Sequence changes in a minibinder against a bacterial SET domain methyltransferase

The binder covered a surface of strands and loops on a bacterial SET domain-containing protein-lysine N-methyltransferase. The second strand of this 80-residue minibinder paired with a target strand, while its first helix and a loop lay against neighbouring patches. All structures were computed, and the effect of each change was judged from those models rather than measured.

Target sequence: MNGSAQKKLRSSVYVGECALGQGLFAGRDFGAGEEILQLTGPLISLAETISMGEQEANPLQIGIGKYIDMEEPGVFLNHSCEPNAGIVKSRTLIALSSIEAGEEIRYDYSTTMDENRWTMVCLCGAKGCRGLVQDFRLLPFELQSSYLRRGVVQEFIANKLKGAHPEA

Starting binder: NKEEIRRLVREIQELVRELRETDDEERRARLMEEIEELARELAEALAEAYGIDERKVRSKVHPQSLRPPGQLRIIIRIEL

Predicted starting complex, target first:
């Protein structure tokens, strides 16, 4: 009956190896809707993201021309077209479904993108892979509606699109 | 044009799979060159699809880096 002490000794997330290099993994079980992590880092401008070279895909967009230069461990979060996590309140990572300890935590990057300046080839390996990681407004309409309904789209994007998605 | 984009994406994805499966330095270098070439073709196809001047679109391939944490990234960027 002492599982709580063991739980307190484990990190909630950890950086580990994955097929593409490194990723962020669950250090314990998470239930749907549970907060996983606050994504932290200094605020930077669009111009600053453009100058980042190999790190240019790392910042998290939180507004028009506003980005977080994500610090560890959040900077290790990888994209999936079939995510198990999502972002609410600009930079709070939550579980979208049950996540078991040892699973990689991934979110759909498109739910935070409205830049109209770049696209990434998707290497997530999911059965429903879209092939390209693009701005939210370029996703299929049904997928946009689903994410909006679930509340895991950055607010500055969601506010632009609510009129086009009456059930969201 | 959409079919061409999908084909290029699938080809890049397959080359990346092969890259992860080989240890041979010379073969890895050739795979990276092929990925870079396909990324340039993809950038051109995307520019045409979006009606954007090809000179404003660049492909960038970022291999895994030891200093900043990273993974292979293949990015098509619009430079304004």
């Amino acid at each position: 009956m002492n599982g709580s002490a063991q739980k307190k000794l484990r990190s909630s997330v950890y950086v580990g190896e994955c097929a593409l290099g490194q990723g962020l993994f669950a250090g314990r079980d998470f239930g749907a809707g549970e907060e996983i992590l606050q994504l932290t880092g200094p605020l930077i401008s669009l111009a600053e993201t453009i100058s980042m070279g190999e790190q240019e895909a790392n910042p998290l967009q939180i507004g028009i021309g506003k980005y977080i230069d994500m610090e560890e461990p959040g900077v290790f979060l990888n994209h999936s077209c079939e995510p198990n996590a999502g972002i609410v309140k600009s930079r709070t990572l939550i579980a979208l479904s049950s996540i078991e300890a040892g699973e990689e935590i991934r979110y759909d990057y498109s739910t935070t993108m409205d830049e109209n300046r770049w696209t990434m080839v998707c290497l997530c390996g999911a059965k429903g892979c879209r092939g390209l990681v693009q701005d939210f407004r370029l996703l299929p309409f049904e997928l946009q509606s689903s994410y909006l309904r679930r509340g895991v789209v950055q607010e500055f994007i969601a506010n632009k699109l609510k009129g086009a998605h009456p059930e969201a | 044009n959409k079919e061409e984009i999908r084909r290029l994406v699938r080809e890049i994805q397959e080359l990346v799979r092969e890259l992860r499966e080989t240890d041979d330095e010379e073969r890895r270098a050739r795979l990276m060159e092929e990925i870079e070439e396909l990324a340039r073709e993809l950038a051109e196809a995307l520019a045409e699809a979006y009606g954007i001047d090809e000179r404003k679109v660049r492909s960038k391939v970022h291999p895994q880096s030891l200093r900043p944490p990273g993974q292979l990234r293949i990015i098509i960027r619009i430079e304004l």

In what follows, target residues are labelled as such, and all others belong to the binder.

1. P68K/L72R/L80F changed a loop proline that grazed target Q55, a strand leucine against target L123, and the terminal leucine against target R117. The complex was predicted to be weaker than with the starting design. K68 found no steady partner, R72 only brushed target L123, and F80 lay against target N116. Losing nonpolar packing at 72 may have contributed.

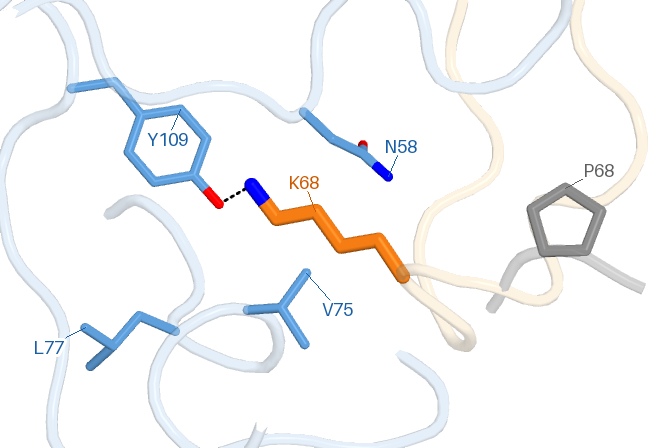
P68K near target N58, V75, L77 and Y109, with the old binder overlaid on the new pose (old side chain gray, new orange, target residues blue). Here and below, any dashes link polar atoms that lie close in one sampled model; the description keeps to bonds found in a majority of the models.

2. R20L/P63V/Q64N altered a helix arginine against target A19 and L20, a proline grazing target E54, and a loop glutamine against target G21. This binder was predicted to grip about as well as the starting design, which was retained. Leucine still reached target L20, V63 had no steady contact, and N64 met target E54. Little seemed to depend on the original side chains here.

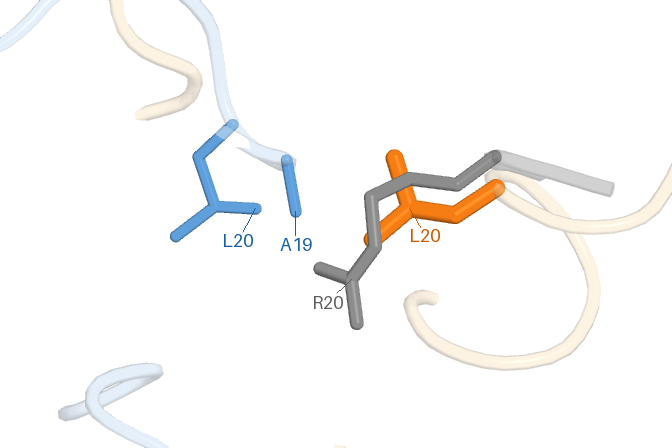
R20L beside target A19 and L20.

3. Q13A/L42Y/Y50A replaced helix residues: Q13 hydrogen-bonded to the backbone of target C122, L42 grazed target V121 and L132, and Y50 hydrogen-bonded to target Q134. Together the changes greatly impaired predicted binding, and the binder could not be placed reliably. Alanine can make neither side-chain bond, and tyrosine might have crowded position 42, but these effects were not separated.

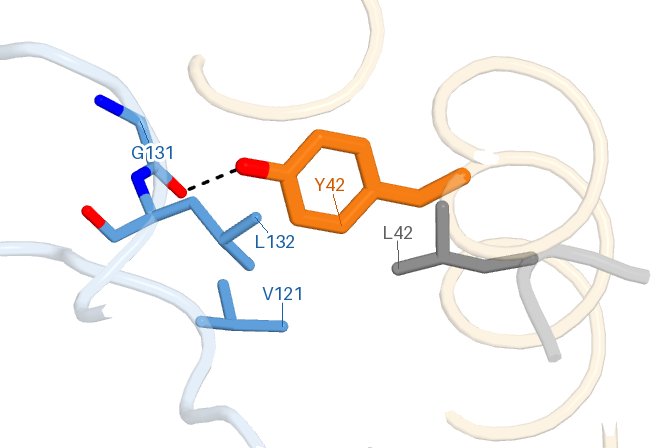
L42Y near target V121, G131 and L132.

4. V9T/L42F/L72S changed a first-helix valine against target G131 and L132, along with the leucines near target V121 and L123. The modelled complex was far weaker than the starting one. T9 lost target L132 and S72 lost target L123, although F42 packed against target V121 and L132 and the backbone at 72 bonded to target L20. These gains apparently could not offset more polar side chains at 9 and 72.

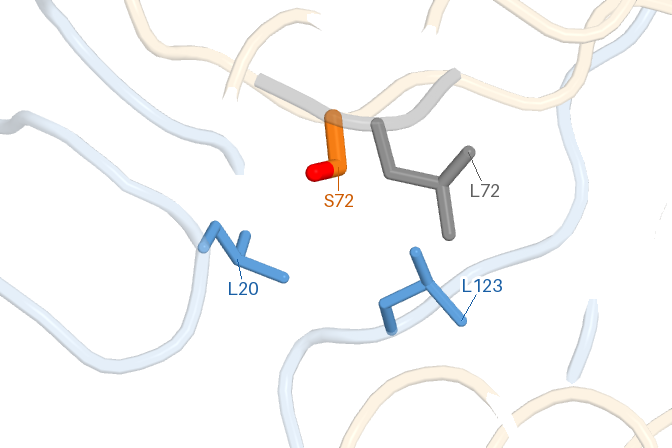
L72S with target L20 and L123.

5. Q13F/R73W/R77E replaced the glutamine bonded to target C122 and two strand arginines. R73 touched target A57 and M120 and hydrogen-bonded to target N58, while R77 formed a salt bridge with target E56. The expected grip was far worse than the starting design's. In a shifted pose, F13 met target L123, W73 spread across target Y109, M113 and W118, and E77 paired with target R117. The new contacts probably did not repay the lost polar bonds.

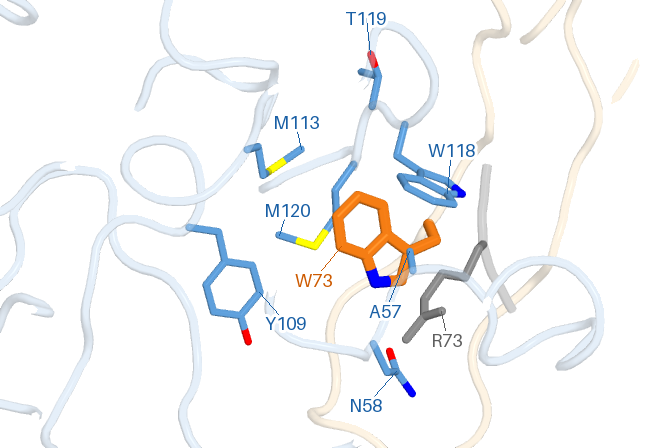
R73W among target A57, N58, Y109, M113, W118, T119 and M120, with the old binder overlaid on the new pose.

6. V9W/I75K changed the valine against target G131 and L132 and a strand isoleucine against target W118. The pair severely impaired predicted binding, and no dependable arrangement emerged. Tryptophan may have been too bulky, or lysine too polar for a site suited to isoleucine.

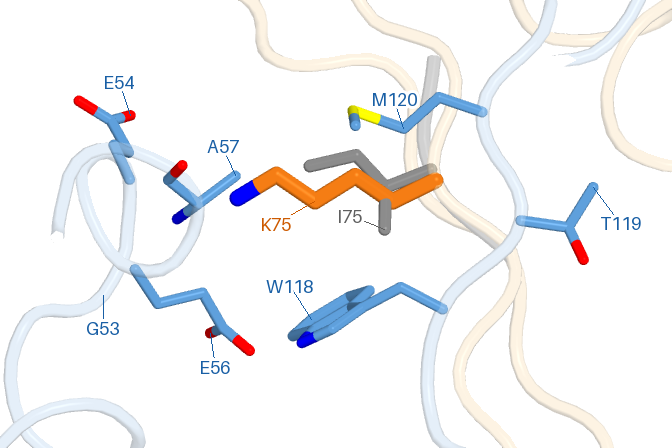
I75K near target E56, A57, W118 and M120.

7. I12K/R77T replaced a first-helix isoleucine against target V121 and the arginine paired with target E56. The complex was predicted to be far less tight than the starting one. K12 remained against target V121 and T77 hydrogen-bonded to target E56, but Q13 and H62 lost their hydrogen bonds and I75 left target W118. A charge pressed against valine was a plausible cause.

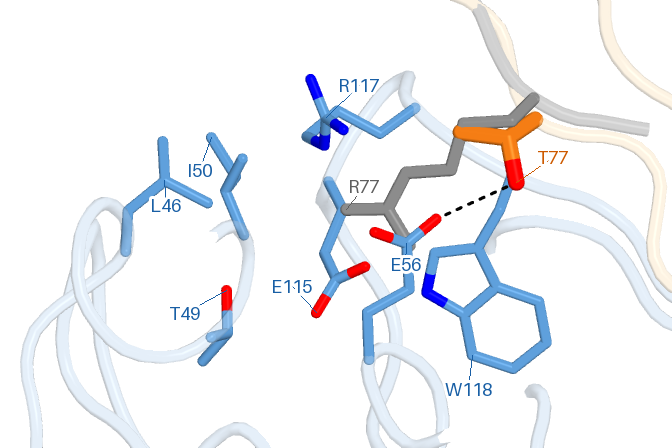
R77T near target I50, E56, R117 and W118.

8. E44R/E48R reversed the charge of two second-helix residues, neither in steady contact with the target. This binder was predicted to grip better and became the best design so far, so later mutants carried both changes. The arginines made no steady contact either, leaving the gain unexplained at the interface. Longer-range electrostatics or an effect on the binder's fold were possibilities.

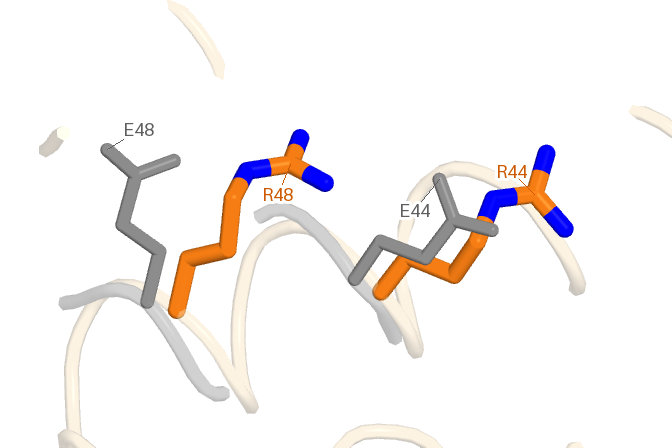
E44R/E48R, with no target residue close enough to draw.

9. V16N/R20L altered the first helix, where V16 now touched target L20 and L123, and R20 touched target A19 and L20 and bonded to the backbone of target L123. The changes impaired predicted binding relative to the best design so far. N16 kept only target L123, and the new leucine merely grazed target A19. Since mutant 2 had tolerated R20L, polar asparagine was the likelier cause, although R20 now had a bond to lose.

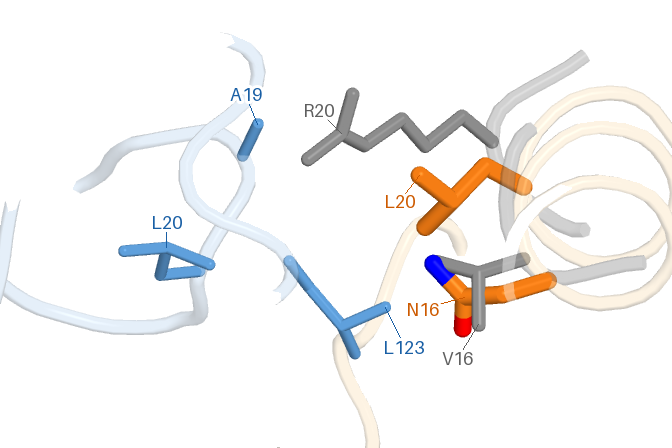
V16N/R20L beside target A19, L20 and L123.

10. I12V/R77S shortened the isoleucine against target V121 and the arginine contacting target E56 and W118. The modelled complex was about as tight as that of the best design so far, and the changes were not kept. V12 still met target V121, and S77 retained target W118 without the salt bridge. That bridge thus appeared dispensable, pointing to lysine as the main problem in mutant 7.

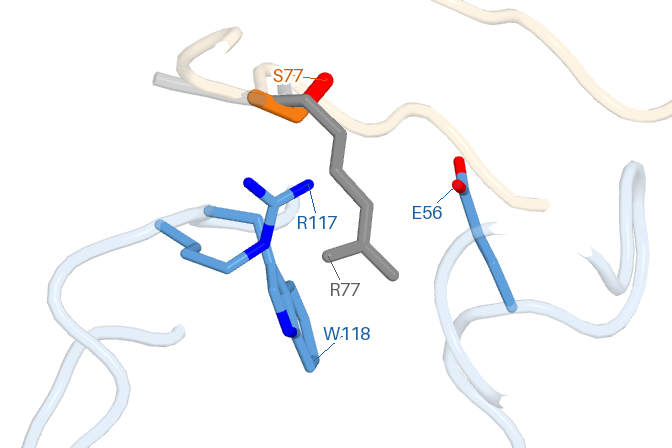
R77S near target E56, R117 and W118.

11. P63I/Q64R/P68R changed a strand proline with no steady contact, the loop glutamine against target L20 and G21, and the loop proline now against target V75 and F76. The predicted grip was worse than that of the best design so far. None of the new side chains settled on the target, and V16 lost target L20. The loop had apparently surrendered packing without replacing it.

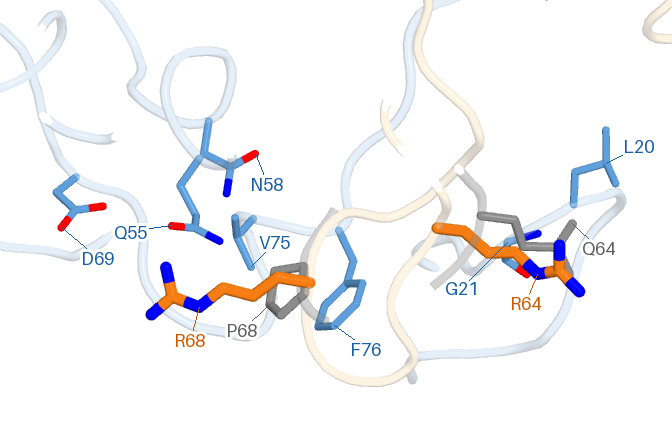
Q64R/P68R near target L20, G21, V75 and F76.

12. Q13E/P69T/R77M replaced the glutamine bonded to target C122, a loop proline against target N58, and the arginine paired with target E56. These changes greatly impaired predicted binding relative to the best design so far. E13 and T69 made only glancing contacts, M77 packed against target E56 and W118, and L72 left target L123. With serine tolerated at 77, suspicion fell on glutamate, whose charged side chain cannot donate a hydrogen bond.

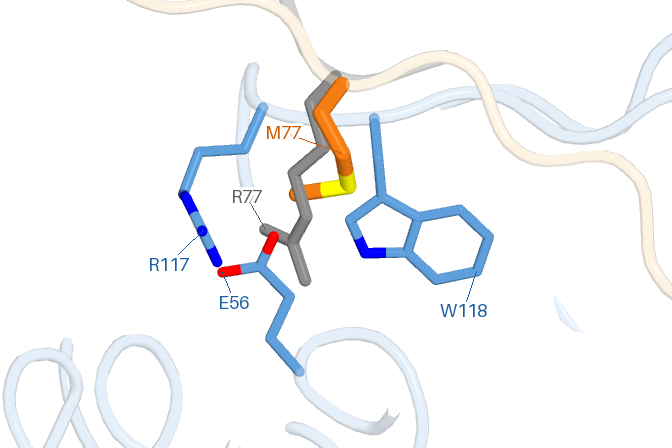
R77M near target E56, R117 and W118.

13. L66V/I74L changed a loop leucine grazing target Q22 and F76 and a strand isoleucine that both packed against target V121 and paired with its backbone. The complex was computed to be far weaker than that of the best design so far. L74 preserved both interactions and V66 packed against target Q22, while V16 and Q64 lost target L20 and R20 lost its hydrogen bond. The contacts scarcely explained so large a loss, though isoleucine generally suits a strand better than leucine.

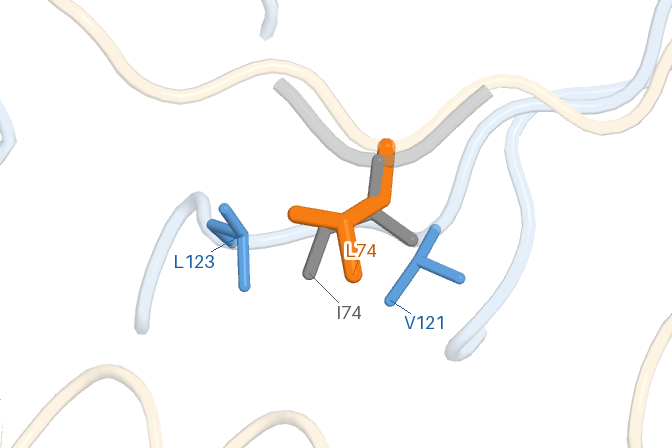
I74L beside target V121 and L123.

14. P69R/R73Q replaced the proline against target N58 and the arginine that touched target M120 and now hydrogen-bonded to target N58 and Y109. This binder was expected to grip less well than the best design so far. R69 met target F76, and Q73 kept target M120 but neither bond, probably because glutamine lacked the reach.

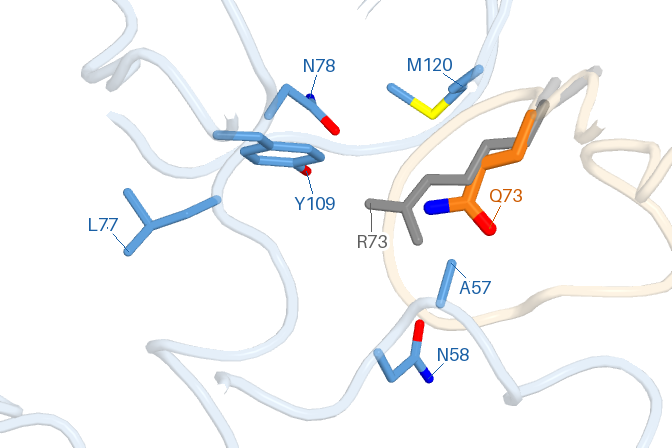
R73Q near target N58, Y109 and M120.

15. Q64R/P68I/Q71A altered the loop, where Q64 touched target L20 and G21, P68 touched target V75 and F76, and Q71 touched target C18, L20, G21 and N78. The changes improved predicted binding over the best design so far and were kept. I68 packed against target E17, A19 and G21, A71 retained target L20, and R64 made only light contacts. Unchanged R67 gained a salt bridge with target E17, while V16 and R20 lost some contacts. The loop seemed to have found a better seat, and because Q64R also appeared in mutant 11, it was probably not sufficient alone.

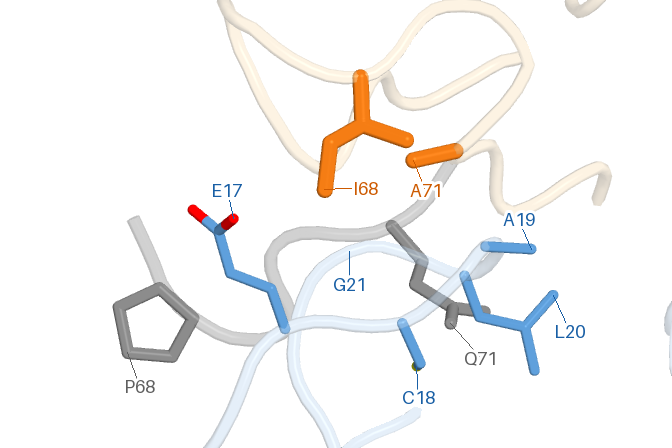
P68I/Q71A against target E17, C18, A19, L20 and G21, with the old binder overlaid on the new pose.

The best design overall carried E44R/E48R/Q64R/P68I/Q71A. It was predicted to bind far better than the starting design, with a confidently modelled interface.

Final binder: NKEEIRRLVREIQELVRELRETDDEERRARLMEEIEELARELARALARAYGIDERKVRSKVHPRSLRIPGALRIIIRIEL

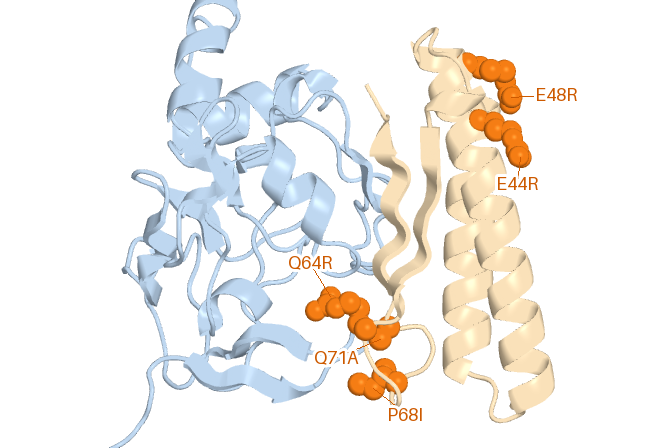
The final complex, with the target pale blue, the binder pale orange and side chains that differ from the start as orange spheres.

The predictions favored a binder strand whose I74, I76 and I78 paired with the backbone of target V121, T119 and R117, with I75 against target W118 and a long hydrogen-bond donor, R73, reaching target N58 and Y109. On the first helix they favored compact nonpolar residues at 9, 12 and 16, facing target L132, V121 and L123, and glutamine at 13 for the backbone of target C122. Arginines at 44 and 48 helped as a pair, as did a loop presenting I68, A71 and R67 to target residues 17 to 21. Positions 20 and 77 tolerated some substitution.

The models argued against polar or charged residues at the nonpolar sites, including 72, against lysine or arginine at 68, and against replacing Q13, R73 or I74. Since every mutant combined changes, these preferences for individual positions remained inferences.